Client: What chemical problem does this site on a gammaproteobacterial ArsR/SmtB family metalloregulator pose?

Consultant: It is a largely helical surface where leucines, alanines and aromatic rings lie among polar groups. A binder must cover the greasy parts without burying polar atoms unpaired. All structures and outcomes here are computed rather than measured.

Client: The target sequence is: MADDIPLFSQAQQAANLLKTLSHPQRLLILCMLIDRPGTEAGELSQKSGLSPSATSQHLARMKSEGLIESTREARYVRYQIKDHAVHAIIATLKQLYCPGE

The starting 89-residue minibinder is: SNNMAGLTPEEKKLWKPLIVALGFLILAVESKDKKEKRAYLAVARRLVRFVYKKNPKIAKKMLREMKKEGGPKEMIKAYKKFVKEAAAQ

Co-folded model of the target and the binder:
Amino acid sequence: MADDIPLFSQAQQAANLLKTLSHPQRLLILCMLIDRPGTEAGELSQKSGLSPSATSQHLARMKSEGLIESTREARYVRYQIKDHAVHAIIATLKQLYCPGE
Amino acid sequence: SNNMAGLTPEEKKLWKPLIVALGFLILAVESKDKKEKRAYLAVARRLVRFVYKKNPKIAKKMLREMKKEGGPKEMIKAYKKFVKEAAAQ
Repeated sequence: MADDIPLFSQAQQAANLLKTLSHPQRLLILCMLIDRPGTEAGELSQKSGLSPSATSQHLARMKSEGLIESTREARYVRYQIKDHAVHAIIATLKQLYCPGE
Repeated sequence: SNNMAGLTPEEKKLWKPLIVALGFLILAVESKDKKEKRAYLAVARRLVRFVYKKNPKIAKKMLREMKKEGGPKEMIKAYKKFVKEAAAQ
């Protein structure tokens, strides 16, 4: 269990994950996936202002890194956050900057 | 497990934001850019204040656990400063 690891090892794991997440485009996509799990790539591209190709690149990289996962629903591929630590970090940051939302 | 001993489920929910705060403190200590360092410290400060306002006991327990484990001095000093700042609010 993660809670059996030394405190500063847990902090280092958090720091490493934060470095992985510190791309503005990734953070934007992950924030949208917190708000609406199951959002498809076209909507992510449109609402983020990222090009379709940039959006696809970020989604593919985050999926290969195990941060997000996808499900097929009819003719759409929908994305959601897979990694519980990623979910916790992004949700925590939203609480700081968007507490009423 | 010792660092979370005696916490209720509700109190444990406040521990995770503090672990994230410690992660930002590590990034701040490692940062070579002053603006980046200030940004990491600012987020860590806000996380500590957020937890302190909900339950000061949890923020203080984290400080005790950090001292007990004996981590980086700069990190512990910054965390302690943020707890003192939150208490003065």

How does swapping the binder's lysine 16 to serine and valine 43 to glutamate look for binding?

Consultant: Promising: predicted binding improves. In the first helix, Lys16 has no steady partner, whereas Ser16 rests against target Thr92. In the second, Val43 only grazes target Leu93, Leu96 and Tyr97, while Glu43 hydrogen-bonds to that tyrosine. Binder Ile19 and Val20 gain target Ile89 and Leu93 respectively, although binder Phe24 leaves Leu93 and binder Arg46 loses a hydrogen bond to the target backbone. Neither swap can take sole credit. Both enter the template, the best design so far.

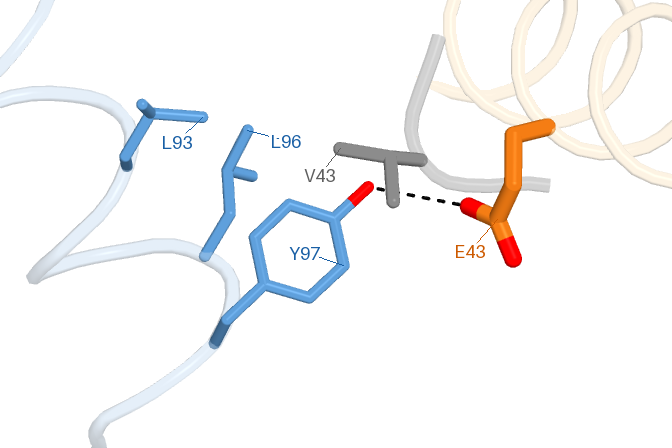
Valine 43 to glutamate beside target Leu93, Leu96 and Tyr97, with the old side chain gray, the new one orange and target residues blue. The close-ups each come from a single predicted structure, whose polar contacts are dashed; the text counts only contacts that most of the models share.

Client: Is the proline 17 to histidine mutant predicted to strengthen or weaken binding?

Consultant: Predicted to strengthen it, so His17 stays. Proline, in the first helix, meets target Thr92; histidine also reaches target Leu96, though binder Ser16 loses its hold on Thr92. The longer reach may help, as may removing a proline from a helix.

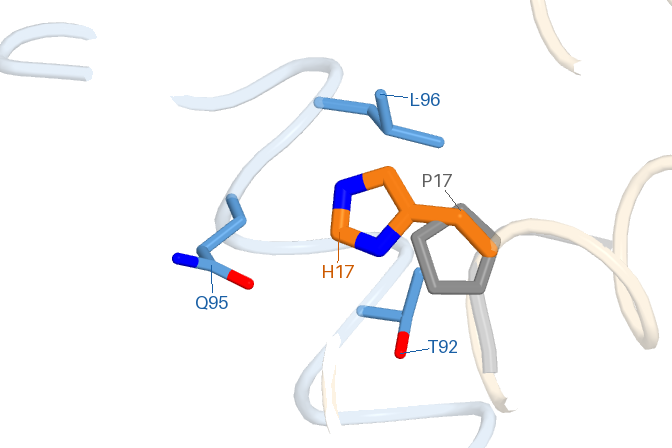
Proline 17 to histidine near target Thr92, Gln95 and Leu96.

Client: How's binding affected by phenylalanine 24 to tyrosine?

Consultant: Positively, in the prediction. This first-helix ring still lies against target Leu18 and now hydrogen-bonds to target Tyr97. The added hydroxyl probably supplies a polar link without sacrificing packing. Tyr24 joins the template.

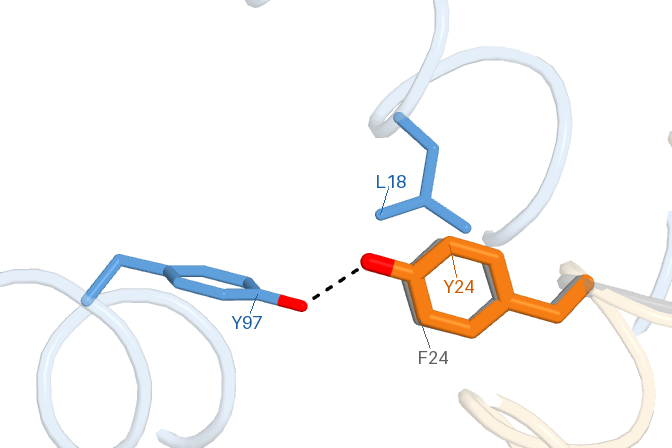
Phenylalanine 24 to tyrosine with target Leu18 and Tyr97.

Client: How does isoleucine 19 to valine look?

Consultant: Poor; predicted binding deteriorates, and Ile19 stays. Both first-helix side chains touch target Gln10 and Ile89, so the partners alone don't explain it. Valine, one carbon smaller, may fill the space less snugly.

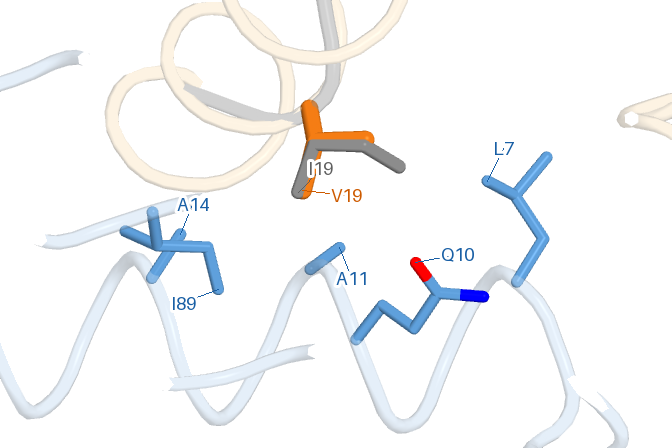
Isoleucine 19 to valine among target Leu7, Gln10, Ala11, Ala14 and Ile89.

Client: Should glutamate 43 to arginine, with glutamate 65 to lysine, strengthen or weaken binding?

Consultant: The pair is predicted to weaken it, and is dropped. Glu43 only brushes target Tyr97 in this template, and Arg43 finds no lasting partner. In the third helix, Lys65 sits more closely against target Leu7 than glutamate does, but binder Glu69 loses its hydrogen bond to the backbone of target Phe8. Either charge reversal could be responsible.

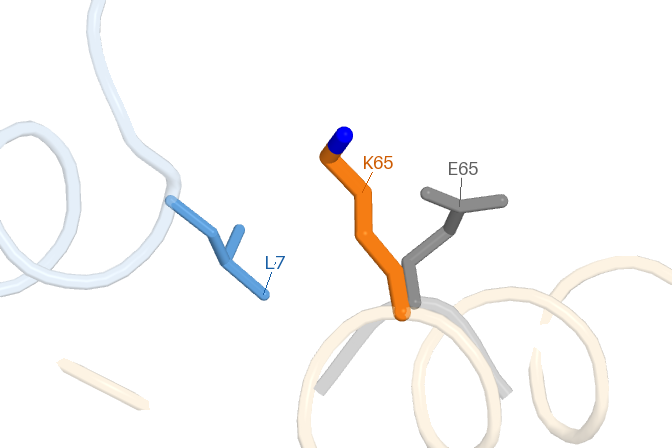
Glutamate 65 to lysine beside target Leu7.

Client: How's binding affected by glycine 23 to alanine?

Consultant: Negatively, as modelled, so glycine remains. Gly23, in the first helix, skims target Ala11, Ala14, Ala15 and Leu18; alanine presses on Ala14 and Ala15. The helices may approach so closely here that even a methyl group crowds them.

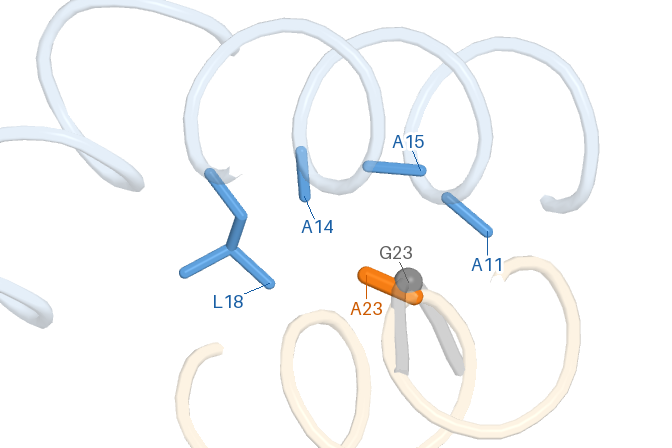
Glycine 23 to alanine facing target Ala11, Ala14, Ala15 and Leu18.

Client: How does leucine 22 to isoleucine look?

Consultant: Unremarkable, with predicted binding about unchanged. This first-helix position keeps target Ala11 and trades target Leu7 for Phe8, plausibly an even exchange of greasy contacts. The template keeps leucine.

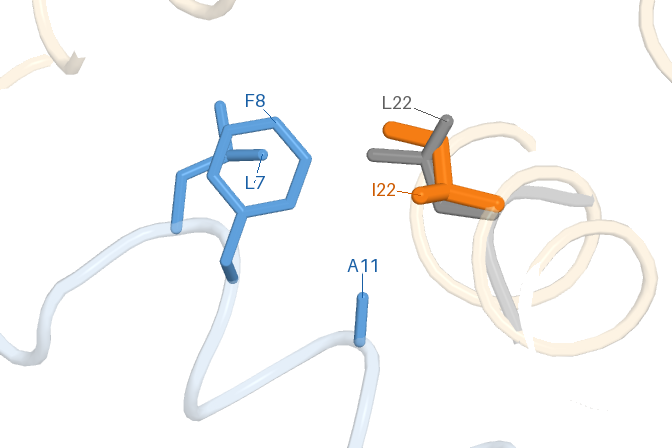
Leucine 22 to isoleucine near target Leu7, Phe8 and Ala11.

Client: Is isoleucine 26 to arginine, plus leucine 47 to asparagine, expected to strengthen or weaken binding?

Consultant: Expected to weaken it greatly, so neither is kept. Ile26, in the first helix, covers target Ala11, Gln12 and Ala15; arginine retains only Ala15. Leu47, in the second, leans on target Leu96, which asparagine hardly reaches. Binder Leu22 and Met66 also lose target Leu7, though binder Trp15 and Ile76 pick up target Leu7 and Phe8. Both swaps put polar groups against nonpolar surface, a likely cost, but their shares can't be separated.

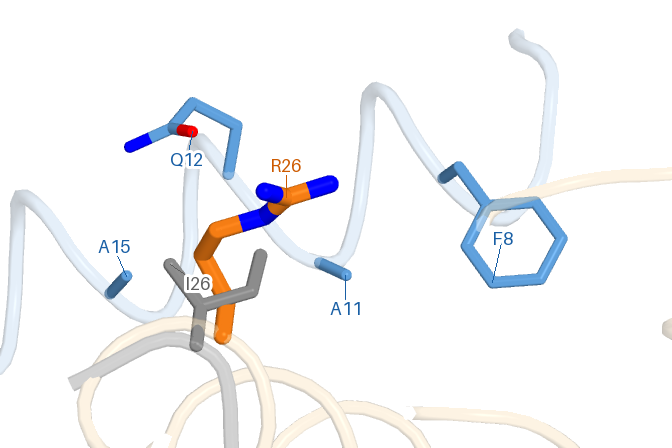
Isoleucine 26 to arginine with target Phe8, Ala11, Gln12 and Ala15.

Client: How's binding affected by leucine 22 to tryptophan?

Consultant: It isn't, really, in the prediction, and Leu22 stays. Tryptophan gives up target Leu7 and only grazes Ala11, while binder Trp15 gains contact with Leu7, which may compensate.

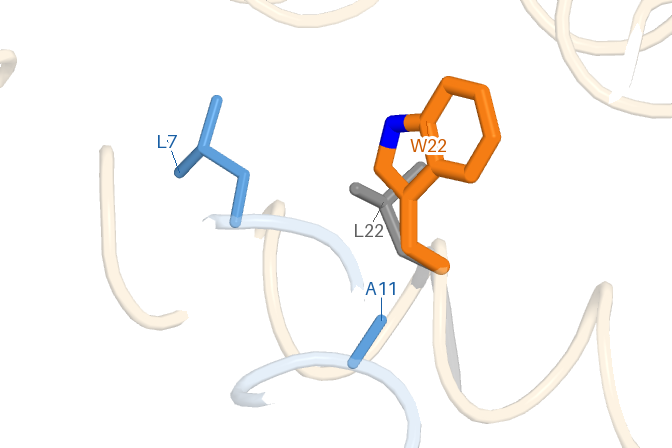
Leucine 22 to tryptophan beside target Leu7 and Ala11.

Client: How does isoleucine 19 to tryptophan look?

Consultant: Very poor; predicted binding deteriorates sharply. Tryptophan keeps target Gln10 and Ile89, adds Ala14, Ala85 and Ala88, and hydrogen-bonds to the Gln10 backbone. Other contacts appear too, including a hydrogen bond from binder His17 to target Thr92. But binder Val20 trades target Leu93 for Ile89, and binder Tyr24 loses its bond to target Tyr97. The bulky ring may disturb the surrounding fit. With valine also worse, Ile19 seems well sized, and stays.

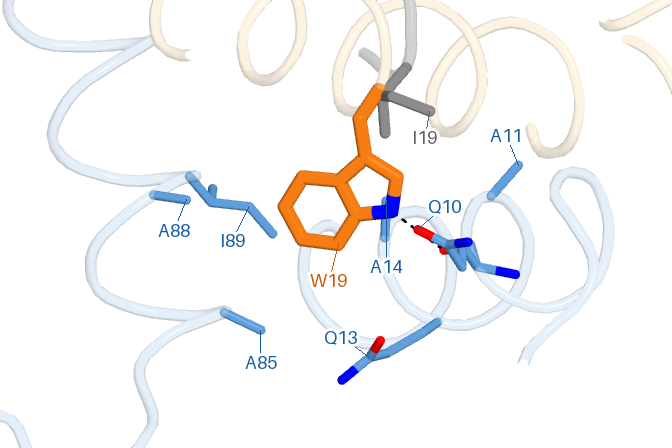
Isoleucine 19 to tryptophan amid target residues including Gln10, Ala14, Ala85, Ala88 and Ile89.

Client: Is the leucine 22 to arginine mutant predicted to strengthen or weaken binding?

Consultant: Predicted to weaken it severely, so it is discarded. Leucine lies against target Leu7 and Ala11, but the mutant can't be placed reliably, leaving its contacts unknown. Since isoleucine and tryptophan are tolerated, charge is a likelier problem than size.

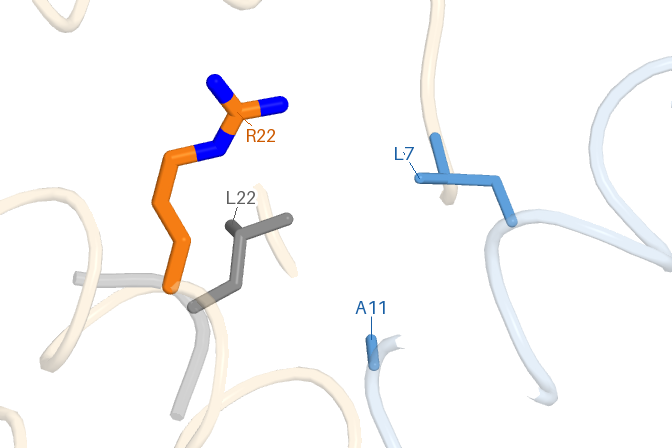
Leucine 22 to arginine with target Leu7 and Ala11.

Client: How's binding affected by serine 16 to alanine?

Consultant: Hardly at all, as computed. Either small side chain just brushes target Ala88 and Thr92, suggesting the hydroxyl contributes little in this template. Ser16 remains.

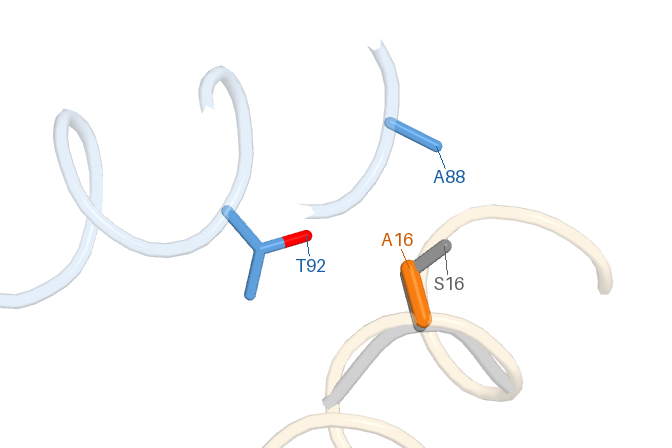
Serine 16 to alanine near target Ala88 and Thr92.

Client: How does glycine 71 to lysine look?

Consultant: Very poor; modelled binding falls steeply, and glycine stays. Both residues make only glancing contact with target Phe8, which doesn't explain the loss, but the binder shifts on the target. This loop may need backbone angles that glycine adopts more easily.

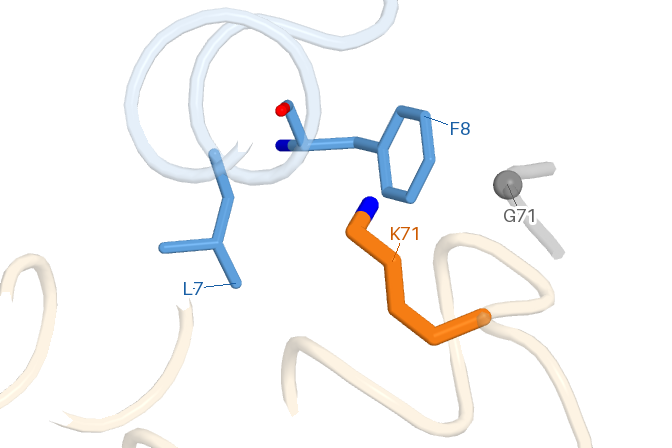
Glycine 71 to lysine near target Leu7 and Phe8.

Client: Should tyrosine 24 to glycine strengthen or weaken binding?

Consultant: It is predicted to weaken it, so Tyr24 stays. Removing the ring costs most of the contact with target Leu18 and the hydrogen bond to target Tyr97. Binder Glu43 bonds to Tyr97 instead, and binder Asn2 meets target Asp3, apparently without making up the difference.

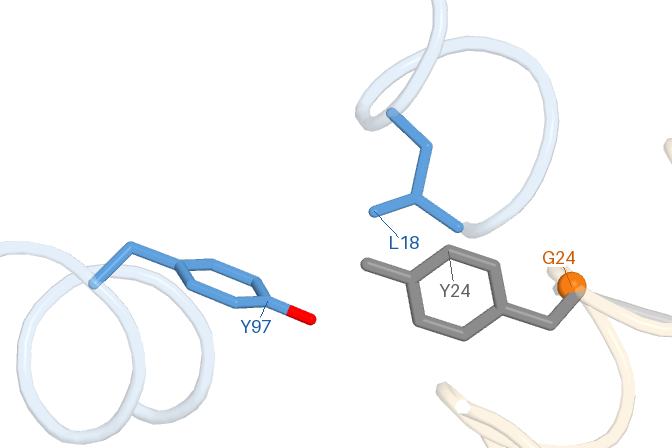
Tyrosine 24 to glycine beside target Leu18 and Tyr97.

Client: How's binding affected by glutamate 30 to arginine?

Consultant: Predicted binding barely moves, and Glu30 is retained. This first-helix glutamate forms a salt bridge with target Lys19 in the starting design, but in the template it only skims Lys19 and Gln12. Arginine just grazes Gln12. Such loose contact may be why the charge matters little.

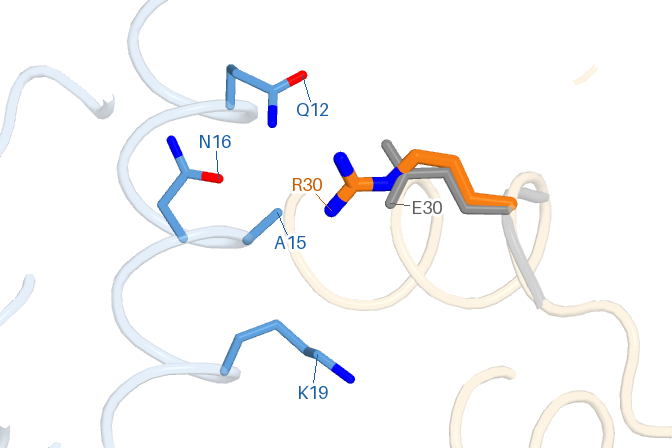
Glutamate 30 to arginine with target Gln12, Ala15, Asn16 and Lys19.

Client: How does proline 72 to tyrosine look?

Consultant: Unremarkable, with computed binding much the same. Either ring in this loop rests on target Phe8. Binder Ile76 also reaches Phe8 in the mutant, to no evident benefit, so proline stays.

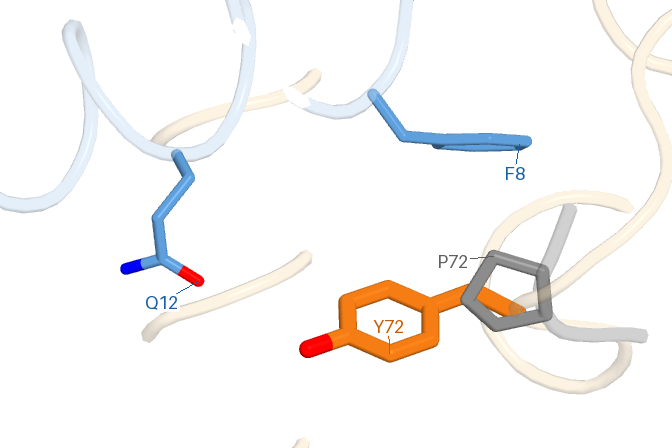
Proline 72 to tyrosine beside target Phe8 and Gln12.

Client: Is histidine 17 to threonine, with tyrosine 24 to phenylalanine, predicted to strengthen or weaken binding?

Consultant: Predicted to weaken it, leaving the template unchanged. His17 touches target Thr92 here, whereas threonine touches Leu96. Phe24 keeps target Leu18 and lies against Tyr97 but cannot hydrogen-bond to it. Binder Glu43 takes up that bond, and binder Ser16 regains Thr92. Losing the hydroxyl probably contributes, given the earlier single swap, but Thr17 may matter too.

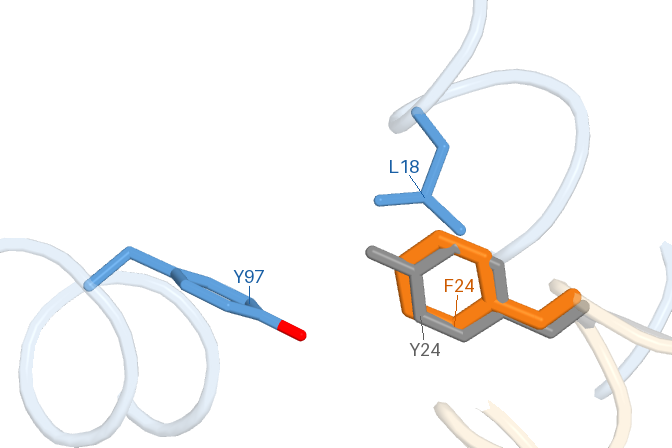
Tyrosine 24 to phenylalanine with target Leu18 and Tyr97.

Client: Which design comes out best?

Consultant: The one carrying Ser16, His17, Tyr24 and Glu43, predicted to bind far better than the start, with a confidently modelled interface: SNNMAGLTPEEKKLWSHLIVALGYLILAVESKDKKEKRAYLAEARRLVRFVYKKNPKIAKKMLREMKKEGGPKEMIKAYKKFVKEAAAQ

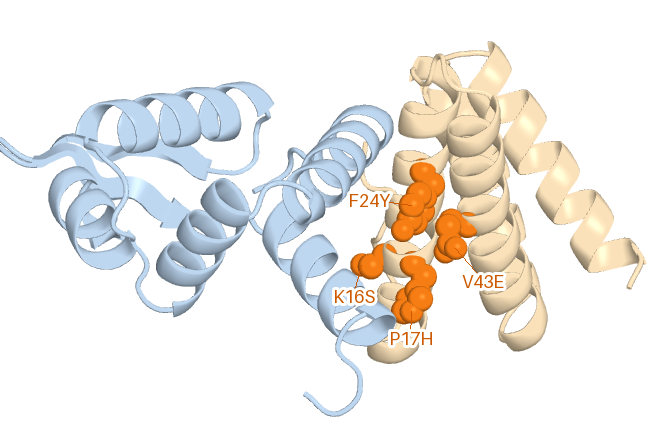
The whole final complex, with the target pale blue, the binder pale orange and side chains that differ from the start as orange spheres.

Client: So what does this target want from a binder?

Consultant: The predictions favor a close-fitting, mostly nonpolar first helix: medium-sized Ile19 against target Gln10 and Ile89, Val20 against Thr92 and Leu93, a hydrophobic residue at 22, glycine at 23, and Ile26 and Leu27 around target Ala15. They also favor His17 beside target Thr92, and Tyr24, which both covers target Leu18 and hydrogen-bonds to Tyr97.

Beyond that helix, binder Leu47 covers target Leu96. Binder Met62, Met66, Pro72 and Met75 gather around target Leu7 and Phe8, whose backbone hydrogen-bonds to binder Glu69, though the methionines and Glu69 are untested by swaps. Ser16 and Glu43 are favored as a pair, with alanine also acceptable at 16.

The predictions argue against shrinking or greatly enlarging Ile19, putting arginine at 22, stripping Tyr24, or replacing glycines 23 and 71. They also disfavor making 26 and 47 polar together, or 43 and 65 positive together. Extra contacts alone don't ensure better predicted binding.